# A nanobody against a terminase-like protein

The target is a terminase large subunit gp17-like C-terminal domain-containing protein from an unclassified Planctomycetota bacterium, possibly just one domain of it. The binder is a 113-residue nanobody. Every structure and outcome here comes from computational prediction of the interface, and none is measured.

Target sequence: MMDWLFKSGSETRLVKRYQRLRQIGRQLNNETLPRYLPRSAFETCARKLGLWHRGTLVFDSEDEMGVLMDYCLHDFRPKAGNAVQQYAAEANPDPGSDEYAVLKAMLESFYTVVQVKRVVPGVGIGVADLWAPGCEYLLVDIGFSGSAREGWMLATRILPFAGFVTTSGTGLPVDAGTLKEIQRTILPRHRTDKDGRCQLHGGRQKAADLAAGIIRLCLSRHAMKRIRYVDAPRPPGG

Starting design: DVQLVESGGGLVQPGGSLRLSCAASESLSNIEIMAWYRQGPGEQRELVAVITLNGETAYADSVKGRFTISRDNAKNMVYLLMSNLRPEDTAVYYCNRYQGGPWGQGTQVTVSS

Residues are numbered sequentially along each chain, not by an antibody scheme. In the starting design, binder Tyr59 and Asp61 pair their backbones with the target strand running from Leu57 to Phe59. Binder Leu47, Val50 and Tyr98 rest against target Met65, while binder Thr52 and Glu56 meet target Phe42. In CDR1, binder Glu32 forms a salt bridge with target Arg35.

Each candidate changes the binder and is compared with the incumbent, the best design so far.

## CDR3 and the CDR2 loop

Binder Gln99, in CDR3, hydrogen-bonds through its backbone to target Arg26. Would you keep Q99R or drop it?

Prediction: Keep it; binding improves, and this candidate becomes the incumbent. Arg99 lies against target Asn30 and forms a salt bridge with target Glu62, while binder Tyr59 gains contact with target Thr56. A long, positive side chain appears to suit this acidic spot.

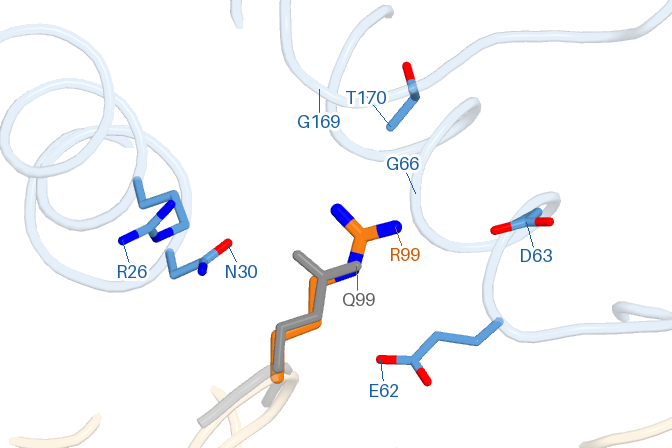
Q99R near target Arg26, Asn30 and Glu62, with the old side chain gray, the new one orange and target residues blue. These views use one predicted model apiece and draw its polar contacts as dashes; a bond that most other predictions lack is treated as absent in the text.

Binder Asn54, in CDR2, rests against target Arg39. If N54T were the only difference from the incumbent, would predicted binding stay the same?

Prediction: No, it would decrease, so Asn54 stays. Thr54 makes a backbone hydrogen bond to target Arg39 but loses the packing, perhaps because its short, branched side chain fits less well.

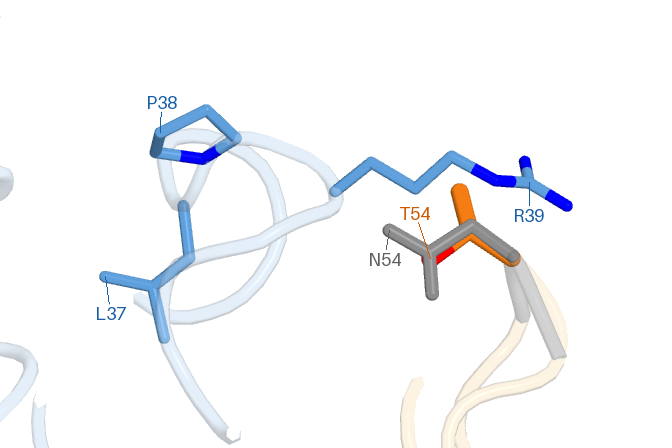
N54T beside target Leu37, Pro38 and Arg39.

Binder Ala58, in CDR2, sits against target Leu57 and Phe59, and binder Arg99 contacts target Asn30 and Glu62. Should A58M with R99N go into affinity maturation?

Prediction: No; the pair seems to undermine binding badly, and no reliable pose emerges. Methionine may crowd the strand and asparagine cannot form the salt bridge, but their effects cannot be separated here.

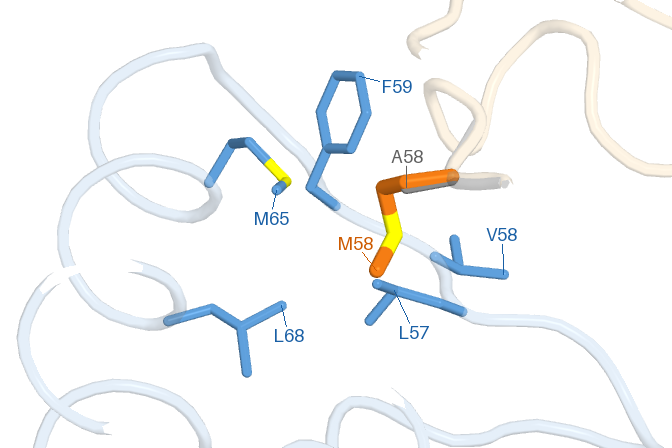
A58M laid onto the incumbent's pose, near target Leu57, Phe59 and Met65.

Binder Arg99 touches target Asn30 and pairs with target Glu62. Plainly put, does R99Y help or harm predicted binding?

Prediction: It harms it greatly, and Arg99 is retained. The candidate cannot be placed with confidence. Tyrosine is large but uncharged, which suggests that bulk cannot replace arginine's charge and flexible reach.

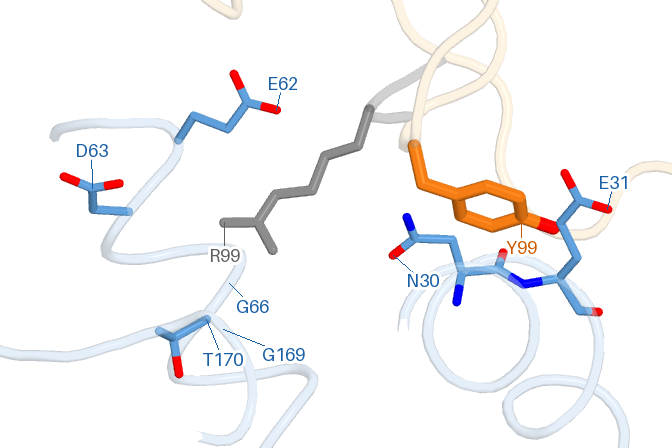
R99Y laid onto the incumbent's pose, near target Asn30, Glu62 and Asp63.

## The paired strand and the CDR3 base

Binder Tyr59, in CDR2, touches target Thr56 and shares backbone hydrogen bonds with target Leu57 and Phe59. Hypothetically, would Y59W make the modelled binding worse or better?

Prediction: Worse, so Tyr59 stays. Trp59 keeps the backbone bonds but loses contact with target Thr56. The larger ring apparently gains nothing in exchange.

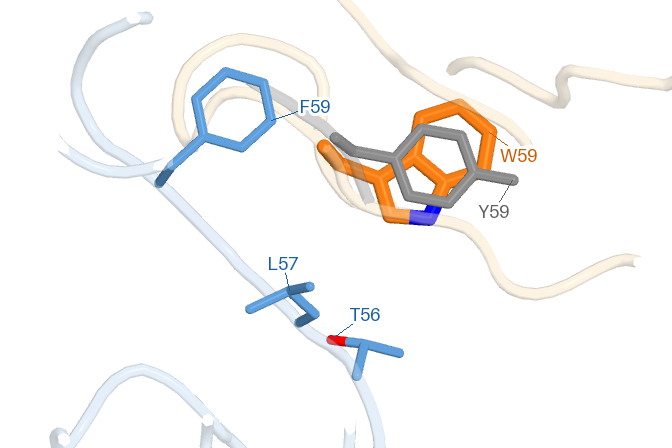
Y59W beside target Thr56, Leu57 and Phe59.

Binder Arg97, in CDR3, forms a salt bridge with target Glu31. Suppose R97G were introduced: what would happen to binding?

Prediction: It would probably weaken sharply, and the change is discarded. Gly97 has no lasting target contact. Binder Glu32, Glu56 and Tyr59 also lose their packing against target Arg35, Arg39 and Thr56, respectively, so the arginine may steady the wider interface.

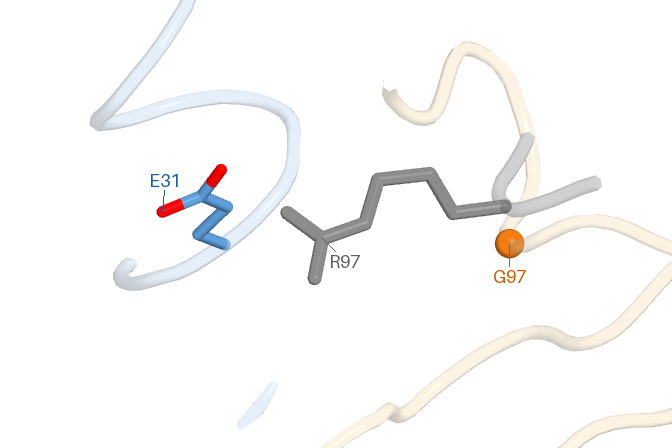
R97G near target Glu31.

R97N puts a polar amide in place of the same binder arginine, the partner of target Glu31. Would you keep this candidate or drop it?

Prediction: Drop it; binding suffers severely, with no dependable pose. Asparagine is shorter and neutral, so it probably shares glycine's inability to pair with the glutamate.

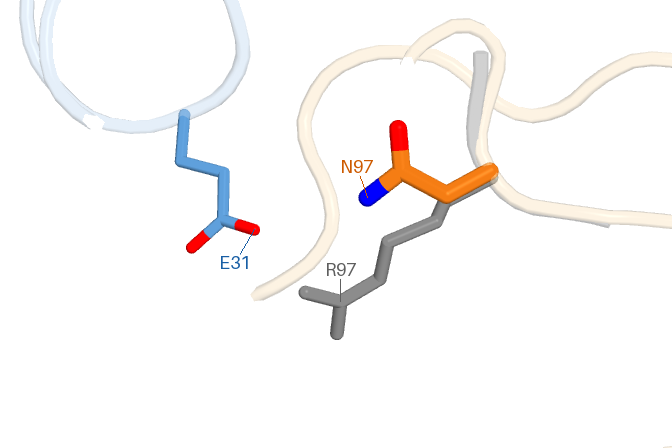
R97N laid onto the incumbent's pose, near target Glu31.

Binder Ala58 presents a methyl group to target Leu57 and Phe59. With A58F as the only difference, would predicted binding hold level?

Prediction: No, it would fall steeply, so Ala58 remains. Phe58 keeps both contacts and adds target Phe42 and Met65, but binder Val50 loses target Met65 and binder Tyr59 loses target Thr56. The ring seems to displace its neighbours, a reminder that touching more residues need not mean fitting better.

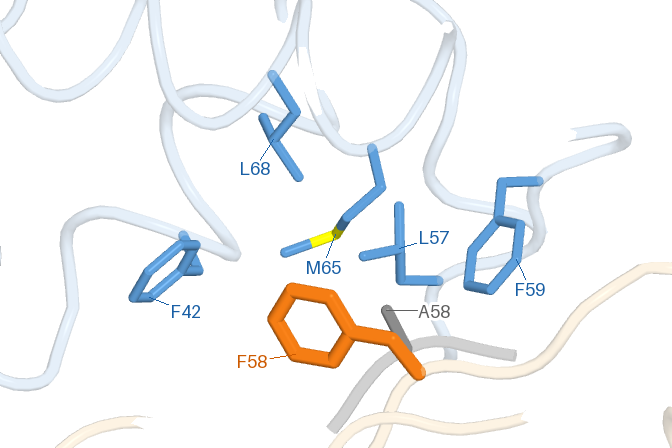
A58F among target Phe42, Leu57, Phe59 and Met65.

Binder Thr57, in CDR2, only grazes target Leu57, while binder Arg97 pairs with target Glu31. Does T57S with R97V merit a place in affinity maturation?

Prediction: No; binding seems much weaker, and the pose is unresolved. Losing Arg97 could be enough, given the glycine and asparagine results, so the serine's effect is unknown. Neither change is kept.

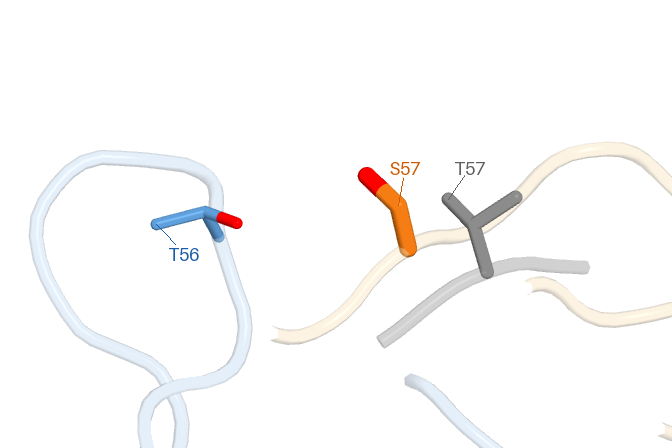
T57S near target Thr56.

## The helical face around target Met65

Binder Glu32 lies against target Pro34 and Arg35. Binder Tyr98, in CDR3, contacts target Glu62 and Met65 and hydrogen-bonds to the backbone of target Gly66. Do E32N and Y98N together help or harm predicted binding?

Prediction: They harm it greatly and are set aside. No trustworthy pose is found. Both side chains shrink, and losing the aromatic cover over target Met65 is a plausible cause, though neither change is tested alone.

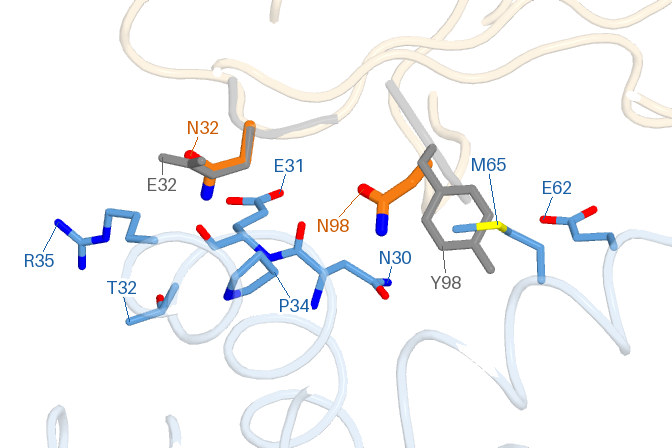
Y98N and E32N laid onto the incumbent's pose, near target Pro34, Arg35, Glu62 and Met65.

Binder Thr52, in CDR2, touches target Phe42, and binder Gly100, in CDR3, has no consistent contact. Would T52F with G100I leave the modelled binding worse or better?

Prediction: Better, and the pair enters the incumbent. Phe52 spans target Phe42, Met65 and Met69, and Ile100 meets target Asn30. Binder Glu32 gains packing and a backbone hydrogen bond with target Glu31, and binder Ile33 reaches target Asn30. Binder Tyr59 loses target Thr56, and binder Tyr98 loses its bond to target Gly66. Burying a hydrophobic patch under a ring is a likely benefit, but the credit belongs to the pair.

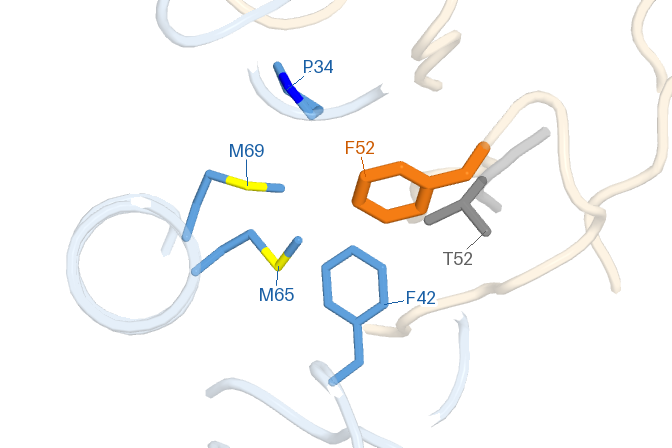
T52F among target Pro34, Phe42, Met65 and Met69.

Binder Phe52 covers target Phe42, Met65 and Met69, while binder Arg99 contacts target Asn30 and bridges to target Glu62. Suppose F52T and R99Q restored both starting residues: how would binding respond?

Prediction: It would probably weaken a great deal, so the incumbent stands. Thr52 makes no stable contact, and Gln99 touches target Glu62 with a hydrogen bond in place of the salt bridge. Binder Glu32 and Ile33 lose their recent gains. Binder Tyr98 regains target Gly66 and binder Ile100 touches target Glu31, but these apparently cannot offset losing both ring and charge.

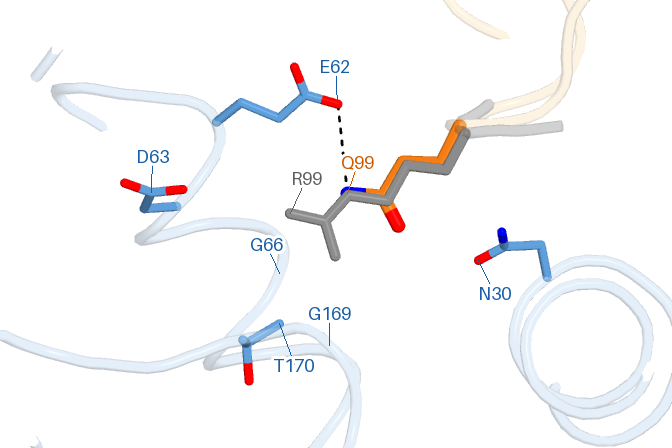
R99Q near target Asn30, Glu62 and Asp63.

Binder Val50, in CDR2, sits against target Met65. Is V50A one to keep or to drop?

Prediction: Drop it; binding suffers. Ala50 scarcely reaches the methionine, and removing two methyl groups probably leaves a gap in the hydrophobic packing.

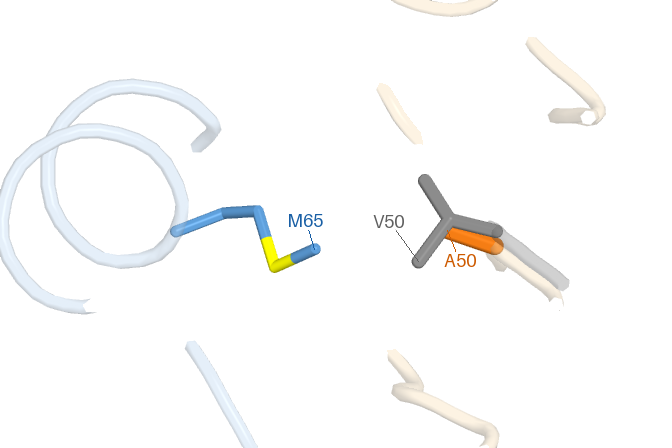
V50A beside target Met65.

## The surface from target Asn30 to Arg39

Binder Glu32 contacts target Glu31, Pro34 and Arg35, with a backbone hydrogen bond to the first. Binder Gly55, in CDR2, just brushes target Arg39. If E32L and G55Q were the only differences, would predicted binding be unchanged?

Prediction: No, it would drop sharply, and neither is adopted. Leu32 keeps the packing but loses the hydrogen bond, and Gln55 finds no steady partner. Binder Ile33 loses target Asn30 and Pro34, and binder Tyr37 loses its hydrogen bond to target Glu62. Leucine may suit this charged surface poorly, or the CDR2 turn may need glycine's flexibility.

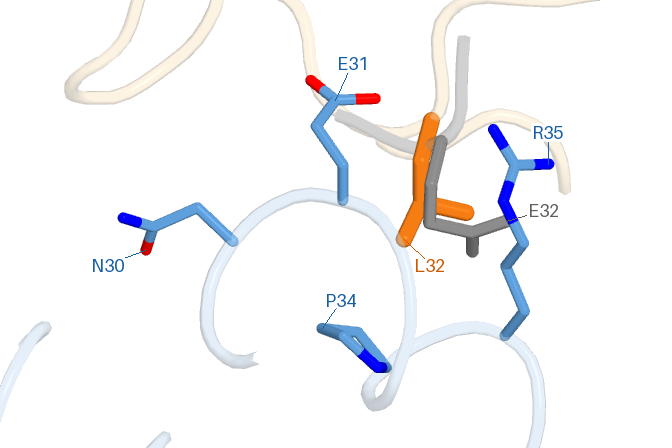
E32L among target Asn30, Glu31, Pro34 and Arg35.

Binder Arg97 pairs with target Glu31, and binder Tyr98 lies against target Asn30 and Met65. Should R97H with Y98W be taken into affinity maturation?

Prediction: No; binding seems heavily undermined, and no convincing pose results. Histidine is shorter than arginine and mostly neutral, so the salt bridge is probably lost. Tryptophan's own effect cannot be judged from this pair.

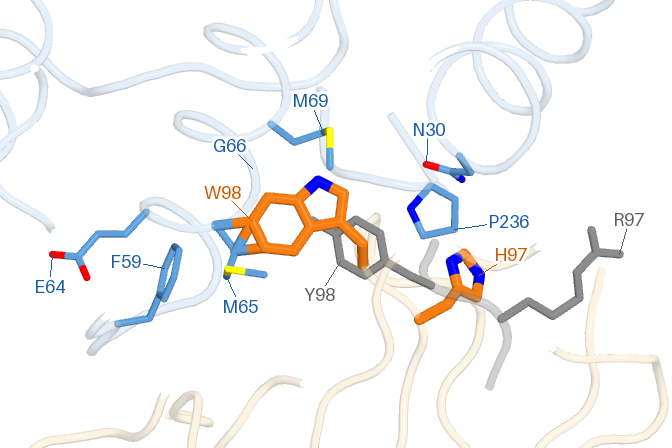
Y98W and R97H laid onto the incumbent's pose, near target Asn30, Glu64 and Met65.

Binder Glu32 touches target Glu31, Pro34 and Arg35. Binder Glu56, in CDR2, rests on target Arg39 and Phe42 and forms a salt bridge with the arginine. Do E32Q and E56P together help or harm predicted binding?

Prediction: They help, and both join the incumbent. Gln32 keeps the backbone bond to target Glu31 and packs against it and Arg35, though no longer Pro34. Pro56 retains both packing partners without the salt bridge, and binder Asn54 gains a hydrogen bond to the backbone of target Leu37. Binder Asn30 loses a backbone bond to target Arg35, and binder Lys64 loses contact with target Thr56. Glutamine may ease repulsion from target Glu31, and proline may stiffen the loop, but neither effect is isolated.

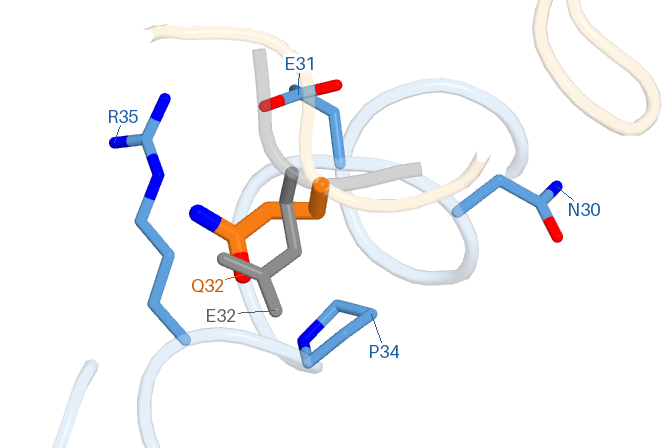
E32Q among target Asn30, Glu31, Pro34 and Arg35.

## What this target wants from a binder

The best design overall carries E32Q, T52F, E56P, Q99R and G100I. Its interface is modelled with confidence, and it is predicted to bind far better than the start.

Final design: DVQLVESGGGLVQPGGSLRLSCAASESLSNIQIMAWYRQGPGEQRELVAVIFLNGPTAYADSVKGRFTISRDNAKNMVYLLMSNLRPEDTAVYYCNRYRIGPWGQGTQVTVSS

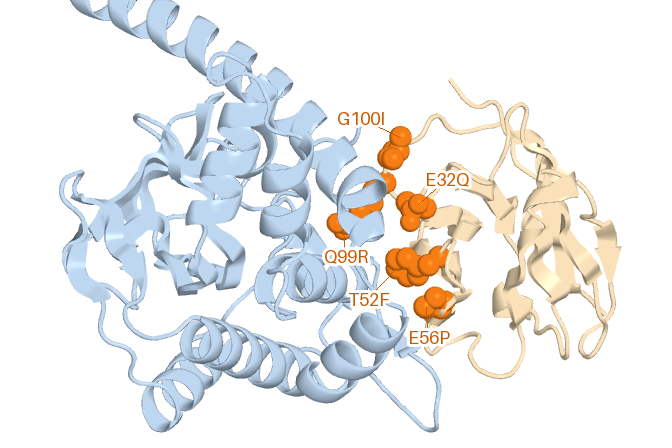
The final complex, with the target pale blue, the binder pale orange and side chains that differ from the start as orange spheres.

The predictions favor long, positive side chains in CDR3: binder Arg97 for target Glu31, and binder Arg99 for target Glu62. Every candidate that gives up either arginine fares much worse.

They also favor hydrophobic cover for target Phe42, Met65 and Met69, shared among binder Leu47, Val50, Phe52 and Tyr98. Along the target strand, they favor a small binder Ala58 and an aromatic Tyr59, with the backbone pairing intact. Around the rim, binder Asn54 is preferred to threonine. Neutral Gln32, rigid Pro56 and nonpolar Ile100 are supported only as members of paired changes.

On these predictions, avoid removing the CDR3 positive charges, adding bulk at binder positions 58 and 59, or shrinking binder Val50.